# A helical minibinder on a bacterial tail protein

The surface our binder covers on this bacterial tail protein is a set of strands flanked by loops, with aromatic and aliphatic side chains in the middle and charged ones toward the edges. The binder has 87 residues and meets this surface mainly through its first helix. Structures and binding changes alike come from a computer model's assessment of predicted interfaces, and none is measured.

Target sequence: MEIKTLEDAIGDILNKIEEKLAEAKQDGGKIEDVKTLIIGMKTSQKPATPAIWVMTGETIIDTTTTLTMWERWSMEIVIIGVIYNSEDAKEGFKEANILTARAKNILLADRTLGFGHGTFFQDIKSKRFDGNNPYFKNGNYYSAAFTLTTVFTVRE

Starting binder sequence: SSGLSSSEREKEEERDFVRLPLSPMIFYRLDKIRDKIRDIREIKAAMEETDDEEDIEDYEEKMKEKRKRIRKLRKEIKELEKELEAV

Each variant is made from, and compared with, the parent sequence, meaning the best design so far. Replaced residues belong to the binder and lie in its first helix unless stated otherwise; their contact partners belong to the target.

## The aromatic residues of the first helix

Problem: What happens with isoleucine in place of Glu13 and tyrosine in place of Phe17?

Solution: The pair is predicted to be tolerated, and the parent stays. Glu13 forms a salt bridge with Lys46 and a hydrogen bond with Tyr84, whereas isoleucine finds no lasting partner. Tyr17 keeps Pro47 and Tyr141 but loses Thr43, Lys46 and Trp53. The contacts do not explain why these losses cost so little.

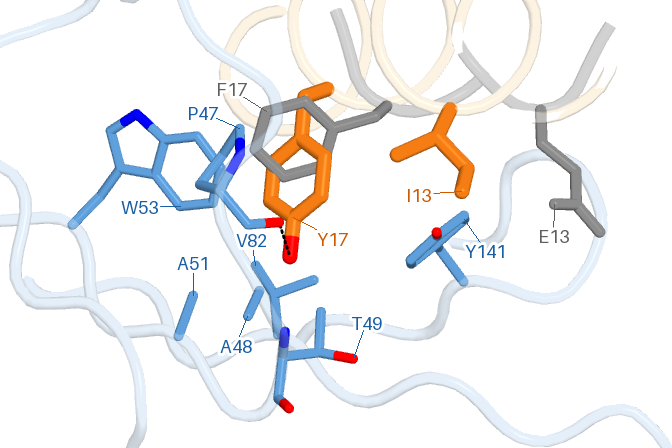
Isoleucine replaces Glu13 and tyrosine replaces Phe17 near Pro47, Trp53 and Tyr141, with old side chains gray, new ones orange and target residues blue. Throughout, dashed lines are the polar contacts of just the one model drawn; some don't hold up in repeat predictions, and the text doesn't count them.

Problem: Can histidine serve in place of Tyr28?

Solution: This variant is predicted to bind far worse and is dropped. Tyr28 lies against Gly57, Glu76 and Val78, hydrogen bonding to Glu76 and the Glu58 backbone. Histidine's shorter ring plausibly cannot span these partners, although the model cannot place the variant reliably.

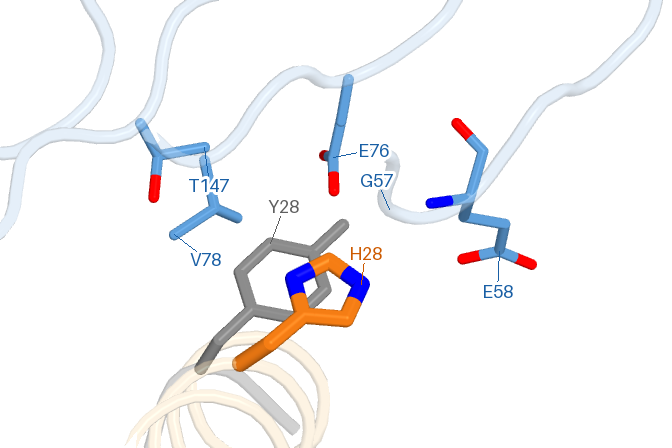
Histidine replaces Tyr28 near the target's Gly57, Glu58, Glu76 and Val78.

## The middle of the binding face

Problem: What follows from proline in place of Ser2, in the opening loop, and methionine in place of Pro21?

Solution: The combination is predicted to be advantageous and becomes the parent sequence. Neither residue at position 2 holds on to the target. Pro21 touches Trp53, while the longer methionine also reaches Ile80. Added nonpolar contact and the removal of a proline from the helix may both help, but neither replacement is tested alone.

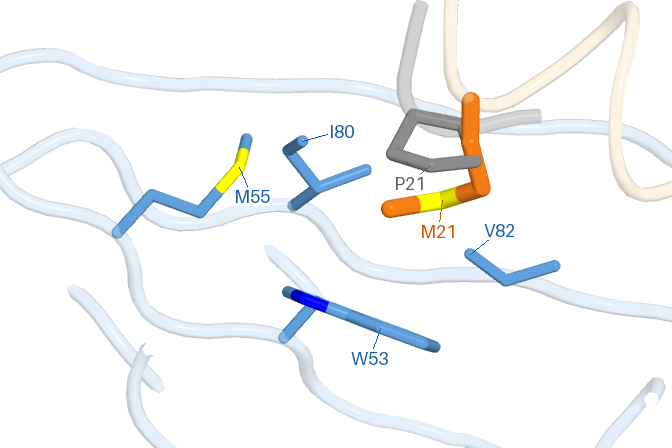
Methionine replaces Pro21 near the target's Trp53, Met55, Ile80 and Val82.

Problem: How does the binder fare with valine in place of Leu22 and leucine in place of Phe27?

Solution: Predicted binding is about the same, so neither is kept. Leu22 only grazes Lys42, leaving valine little to lose. Leu27 trades phenylalanine's contacts with Asn133 and Tyr135 for Pro134 and Phe136, suggesting that this loop accommodates different hydrophobic shapes.

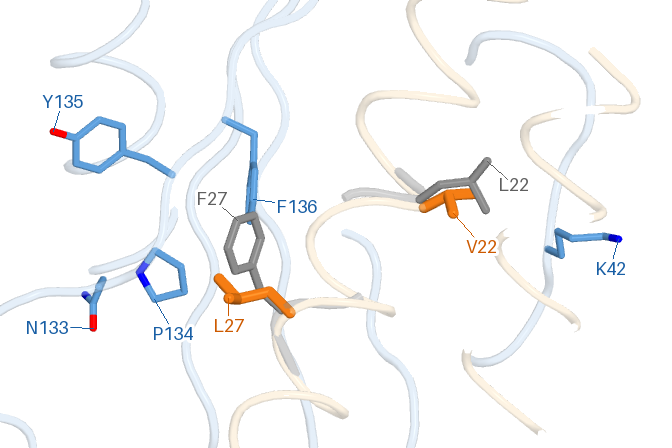
Valine replaces Leu22 and leucine replaces Phe27, with the target's Lys42 and Asn133 to Phe136.

Problem: What about methionine in place of Arg19 and leucine in place of Tyr28?

Solution: Together they are predicted to be damaging and are discarded. Arg19 rests on Asn138, which methionine scarcely reaches. Leu28 touches Val78 and Phe129 but cannot make tyrosine's hydrogen bonds. That loss would fit the histidine result, though position 19 may share the blame.

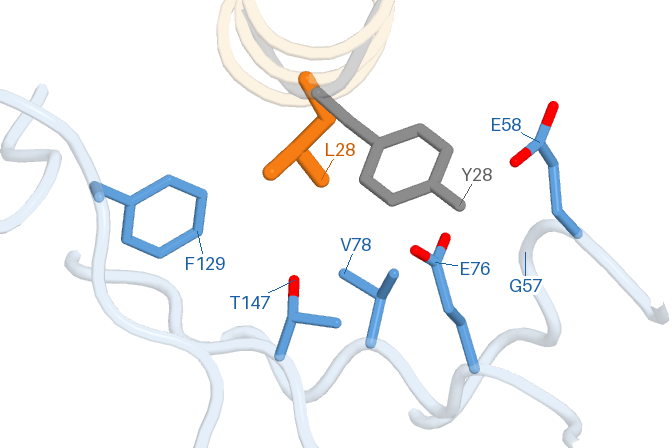
Leucine replaces Tyr28 near the target's Glu58, Glu76, Val78 and Phe129.

## Around the target's Lys46 and Trp53

Problem: Suppose we put glutamine in place of Glu13 and leucine in place of Met21. What changes?

Solution: The variant is predicted to bind worse, and the parent stands. Gln13 hydrogen bonds to Lys46 but gives up Tyr84. Leu21 retains Trp53 without reaching Ile80, and the binder's Glu10 loses its salt bridge with Lys46. The cost cannot be assigned to either replacement.

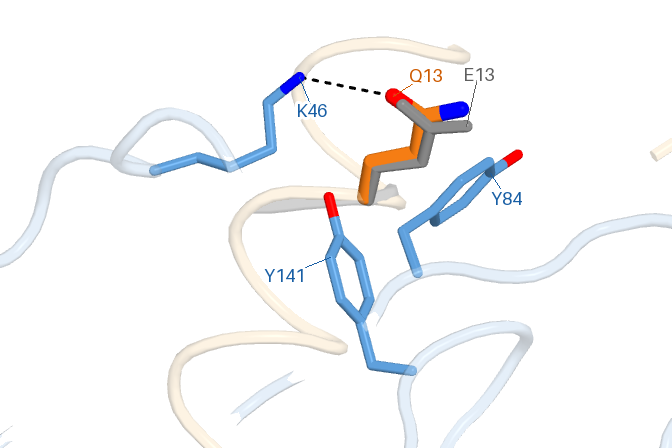
Glutamine replaces Glu13 near the target's Lys46, Tyr84 and Tyr141.

Problem: What is the effect of isoleucine in place of Glu13 with glutamate in place of Arg19?

Solution: The prediction is damaging, so both are set aside. Ile13 touches Lys46 but loses Tyr84, while Glu19 hydrogen bonds to Asn138 where arginine lay against it. Since Ile13 is tolerated in an earlier pairing, suspicion falls on losing Arg19, though the parents differ.

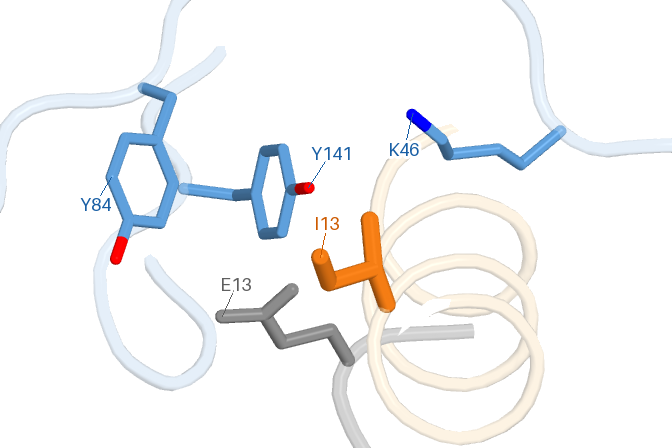
Isoleucine replaces Glu13 near the target's Lys46, Tyr84 and Tyr141.

Problem: How does glutamine do in place of Met21?

Solution: It is predicted to be tolerated, and methionine stays. Glutamine keeps Trp53 and exchanges Ile80 for Lys42 and Thr43. A flexible polar chain can apparently turn toward the loop, so the Ile80 contact looks dispensable here.

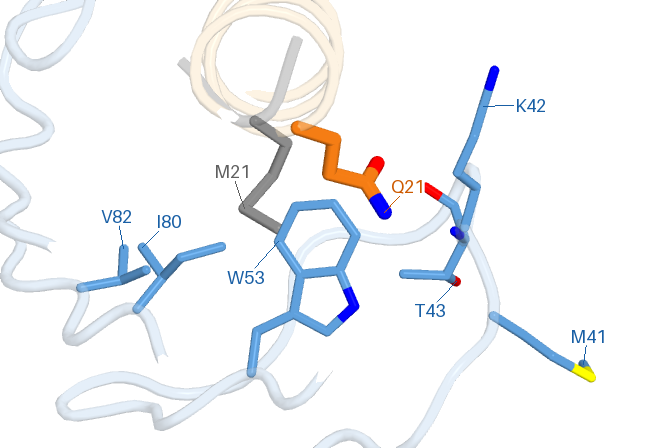
Glutamine replaces Met21 near the target's Lys42, Thr43, Trp53 and Ile80.

Problem: What comes of isoleucine in place of Phe17 and alanine in place of Ser23?

Solution: Little changes in predicted binding, and the parent is retained. Ile17 loses Val82 but keeps Lys46, Pro47, Trp53 and Tyr141, so a nonpolar side chain may suffice without a ring. Ala23 touches Phe136, giving up serine's hydrogen bond to the Tyr135 backbone.

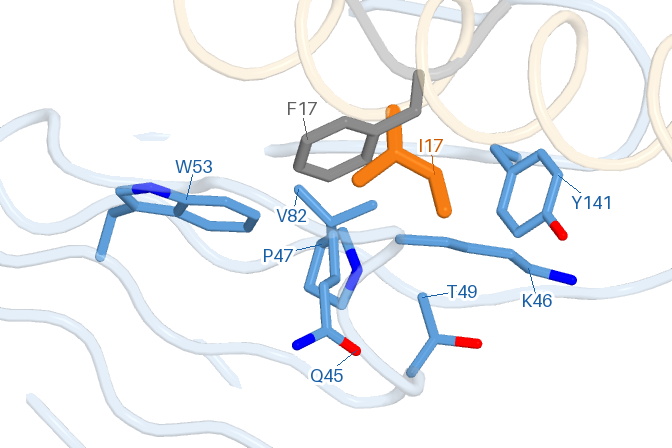
Isoleucine replaces Phe17 among the target's Lys46, Pro47, Trp53, Val82 and Tyr141.

Problem: What does lysine do in place of Glu14?

Solution: This charge reversal is predicted to be damaging and is rejected. Glu14 lies against Lys46, whereas lysine only brushes it and Ser44. The binder's Glu10 and Glu13 also stop resting against Lys46. Repulsion between the lysines is a likely cause.

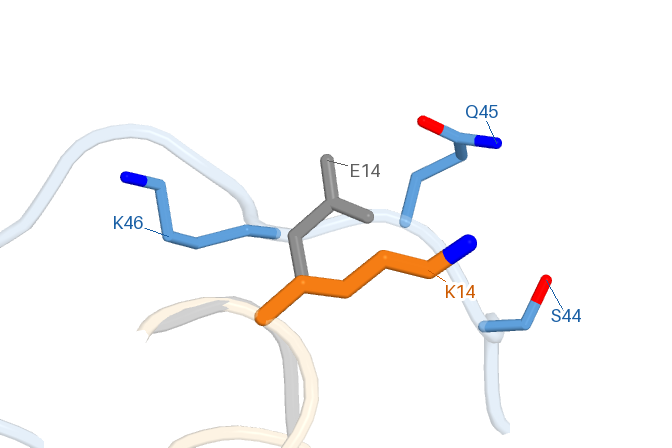
Lysine replaces Glu14 beside the target's Ser44, Gln45 and Lys46.

## The strands and the Phe136 loop

Problem: Does arginine in place of Lys32 make a difference?

Solution: It is predicted to be advantageous and joins the parent sequence. Lysine forms salt bridges with Glu58 and Glu76. Arginine keeps the Glu76 bridge and lies against Lys127 despite their like charges, while the binder's Phe27 gains Phe129 and Pro134. The broad guanidinium group may fit better, but the contacts offer no clear explanation.

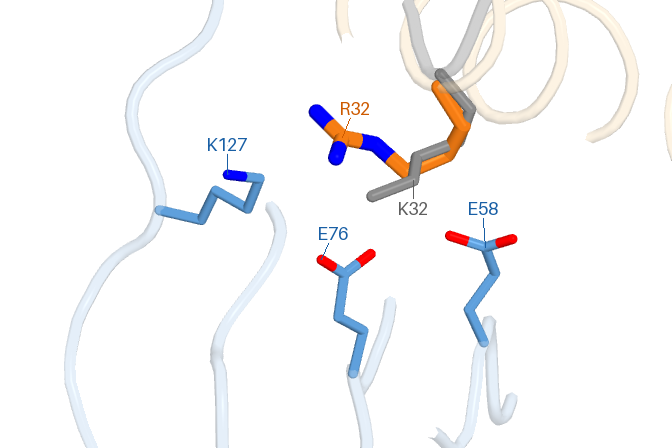
Arginine replaces Lys32 near the target's Glu58, Glu76 and Lys127.

Problem: And isoleucine in place of Pro24?

Solution: The variant is predicted to bind better and is carried forward. Isoleucine keeps proline's contacts with Ile80 and Phe136 and adds Trp53. It probably fills this hydrophobic patch more fully, and it restores a backbone amide hydrogen that can support the helix.

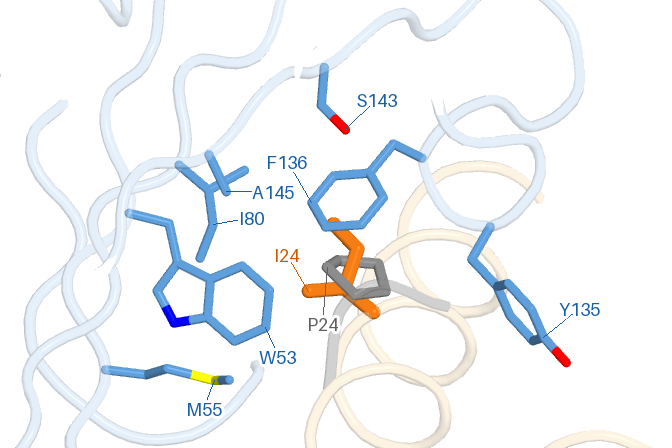
Isoleucine replaces Pro24 among the target's Trp53, Ile80 and Phe136.

Problem: In this parent, what follows from glutamine in place of Met21 and glutamate in place of Arg34?

Solution: Both together are predicted to be tolerated, without displacing the parent. Gln21 keeps methionine's present partners, Lys42 and Trp53, and hydrogen bonds to the Thr43 backbone. Position 34 has no persistent partner with either charge, which may explain why reversal passes unnoticed.

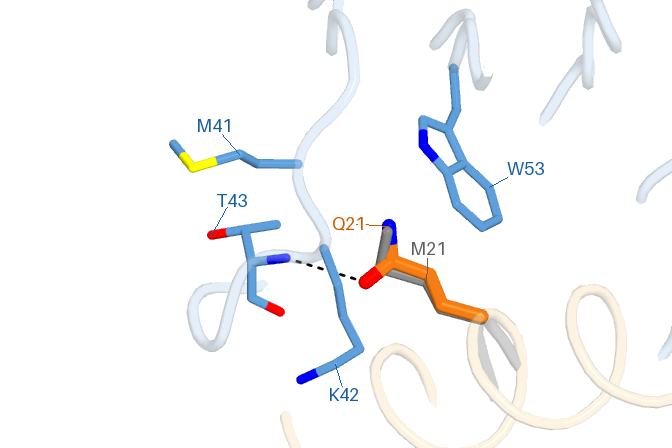
Glutamine replaces Met21 near the target's Lys42, Thr43 and Trp53.

Problem: What happens with glutamine in place of Asp31?

Solution: Predicted binding holds level, so aspartate remains for now. The salt bridge with Arg128 gives way to contact with Phe129, which the binder's Tyr28 also gains. Either the bridge contributes little or the new packing offsets its loss.

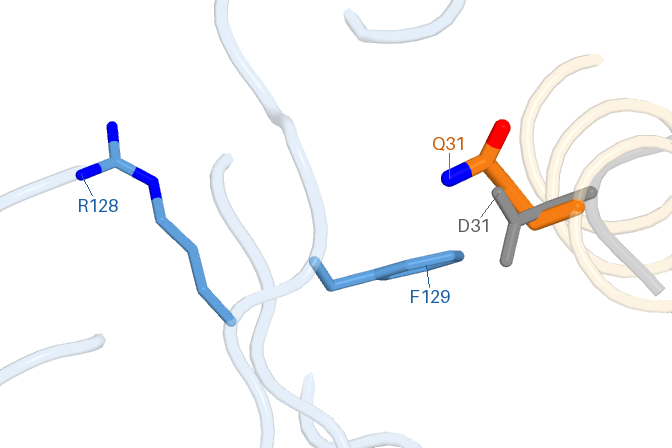
Glutamine replaces Asp31 beside the target's Arg128 and Phe129.

Problem: How do phenylalanine in place of Ser23 and tyrosine in place of Ile24 fare?

Solution: They are predicted to be tolerated and are not adopted. Phe23 leaves Tyr135 for Phe136 and Asn138. Tyr24 retains isoleucine's partners, adds Pro134 and Ala145, and hydrogen bonds to Ser143. However, the binder's Leu20 loses Lys137 and Asn138, so the bulk may simply redistribute contact.

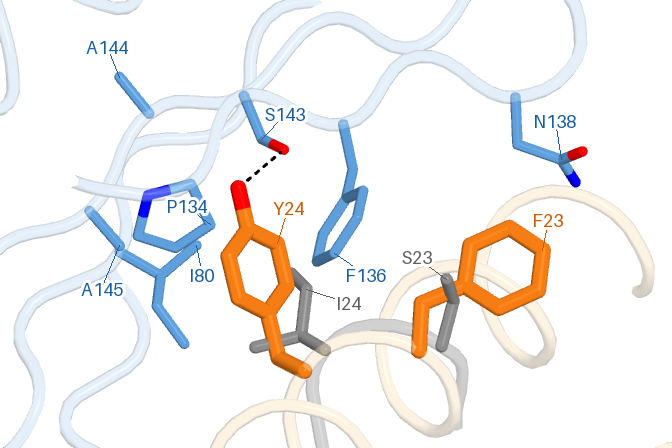
Phenylalanine replaces Ser23 and tyrosine replaces Ile24 near the target's Ile80, Phe136, Asn138 and Ser143.

## The rim of the interface

Problem: What results from tryptophan in place of Asp16 and tyrosine in place of Phe27?

Solution: The prediction is essentially unchanged, as is the parent. Asp16 touches Tyr141, while tryptophan also covers Tyr84 and Asn138 to Asn140. Tyr27 keeps phenylalanine's partners, adding Phe129 and a hydrogen bond to the Asp130 backbone. The binder's Asp31 loses its bridge to Arg128, but why the wider contact brings no gain is unclear.

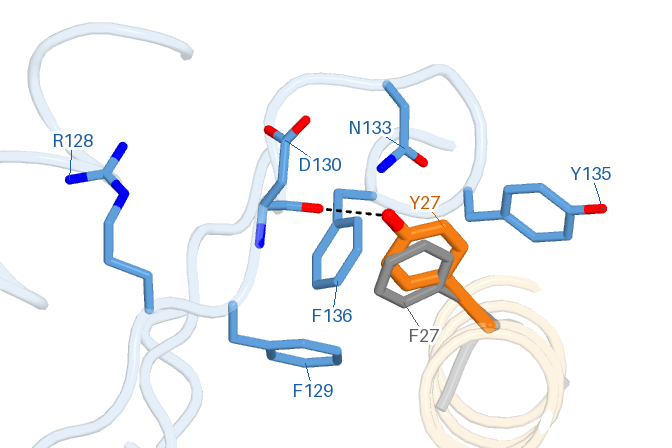
Tyrosine replaces Phe27 near the target's Phe129, Asp130, Tyr135 and Phe136.

Problem: What about aspartate in place of Glu10 and tryptophan in place of Arg69, in the second helix?

Solution: This pair is predicted to be tolerated and is left behind. The shorter acid preserves the salt bridge with Lys46, suggesting that length matters little here. Neither residue at position 69 makes steady contact in this comparison.

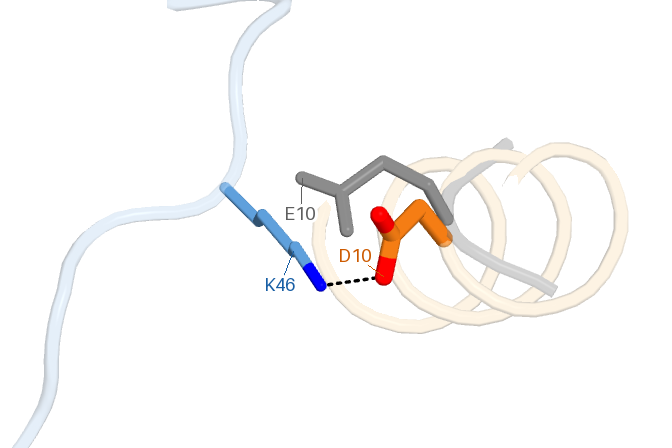
Aspartate replaces Glu10 beside the target's Lys46.

Problem: What do glutamine in place of Asp31 and histidine in place of Lys36 do together?

Solution: They are predicted to be advantageous, and both are kept. Gln31 rests against Arg128 instead of forming a salt bridge, and His36 exchanges a salt bridge with Glu58 for a hydrogen bond. The binder's Arg32 now bridges to Glu58 and no longer sits near the like-charged Arg128. Because Gln31 alone changes little, the gain probably requires His36, by itself or in combination.

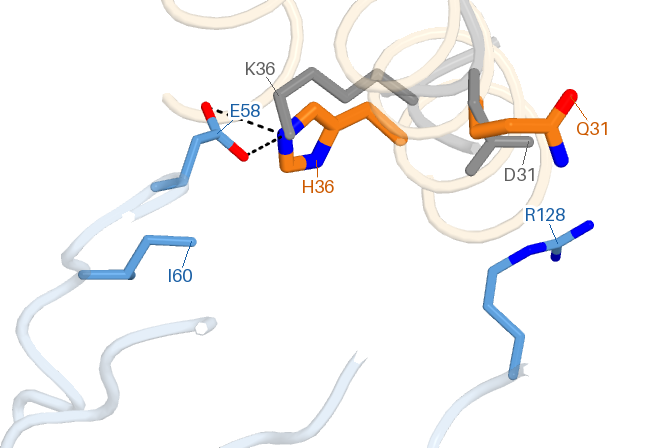
Glutamine replaces Asp31 and histidine replaces Lys36 near the target's Glu58, Ile60 and Arg128.

## What this surface asks of a binder

That variant is the best overall, carrying Pro2, Met21, Ile24, Gln31, Arg32 and His36. It is predicted to bind far better than the starting design, with a confidently modelled interface.

Final binder sequence: SPGLSSSEREKEEERDFVRLMLSIMIFYRLQRIRDHIRDIREIKAAMEETDDEEDIEDYEEKMKEKRKRIRKLRKEIKELEKELEAV

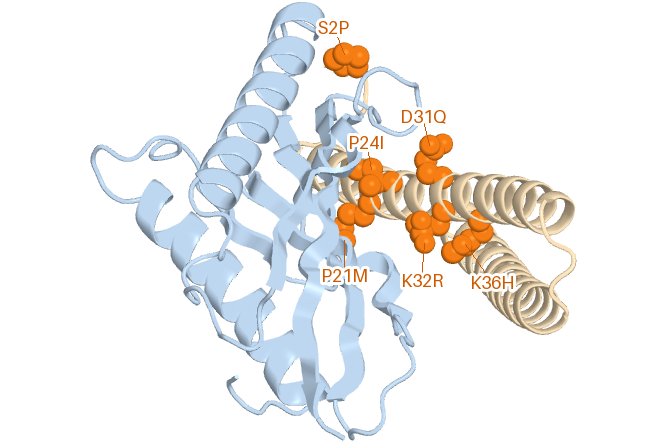
The final complex, with the target pale blue, the binder pale orange and side chains that differ from the start as orange spheres.

The predictions favor a helix with a hydrophobic center and polar ends. Binder positions 17, 21 and 24 cover the target's patch around Trp53, Ile80, Val82 and Phe136. Phenylalanine or isoleucine suits 17, methionine or glutamine suits 21, and isoleucine beats proline at 24. Leu20 and a hydrophobic residue at 27 line the Phe136 loop.

Tyrosine at 28 appears to be an anchor, combining packing with hydrogen bonds to the target's Glu76 and Glu58 backbone. Nearby, the model prefers arginine at 32, and glutamine at 31 together with histidine at 36. At the other end, it favors acidic residues facing the target's Lys46, especially at 14.

The predictions argue against lysine at 14 and against shorter substitutes for Tyr28. They also counsel caution in replacing Arg19, although that evidence comes only from paired replacements. Extra aromatic bulk at 16, 23, 24 or 27 adds contacts with no predicted gain in the combinations tried.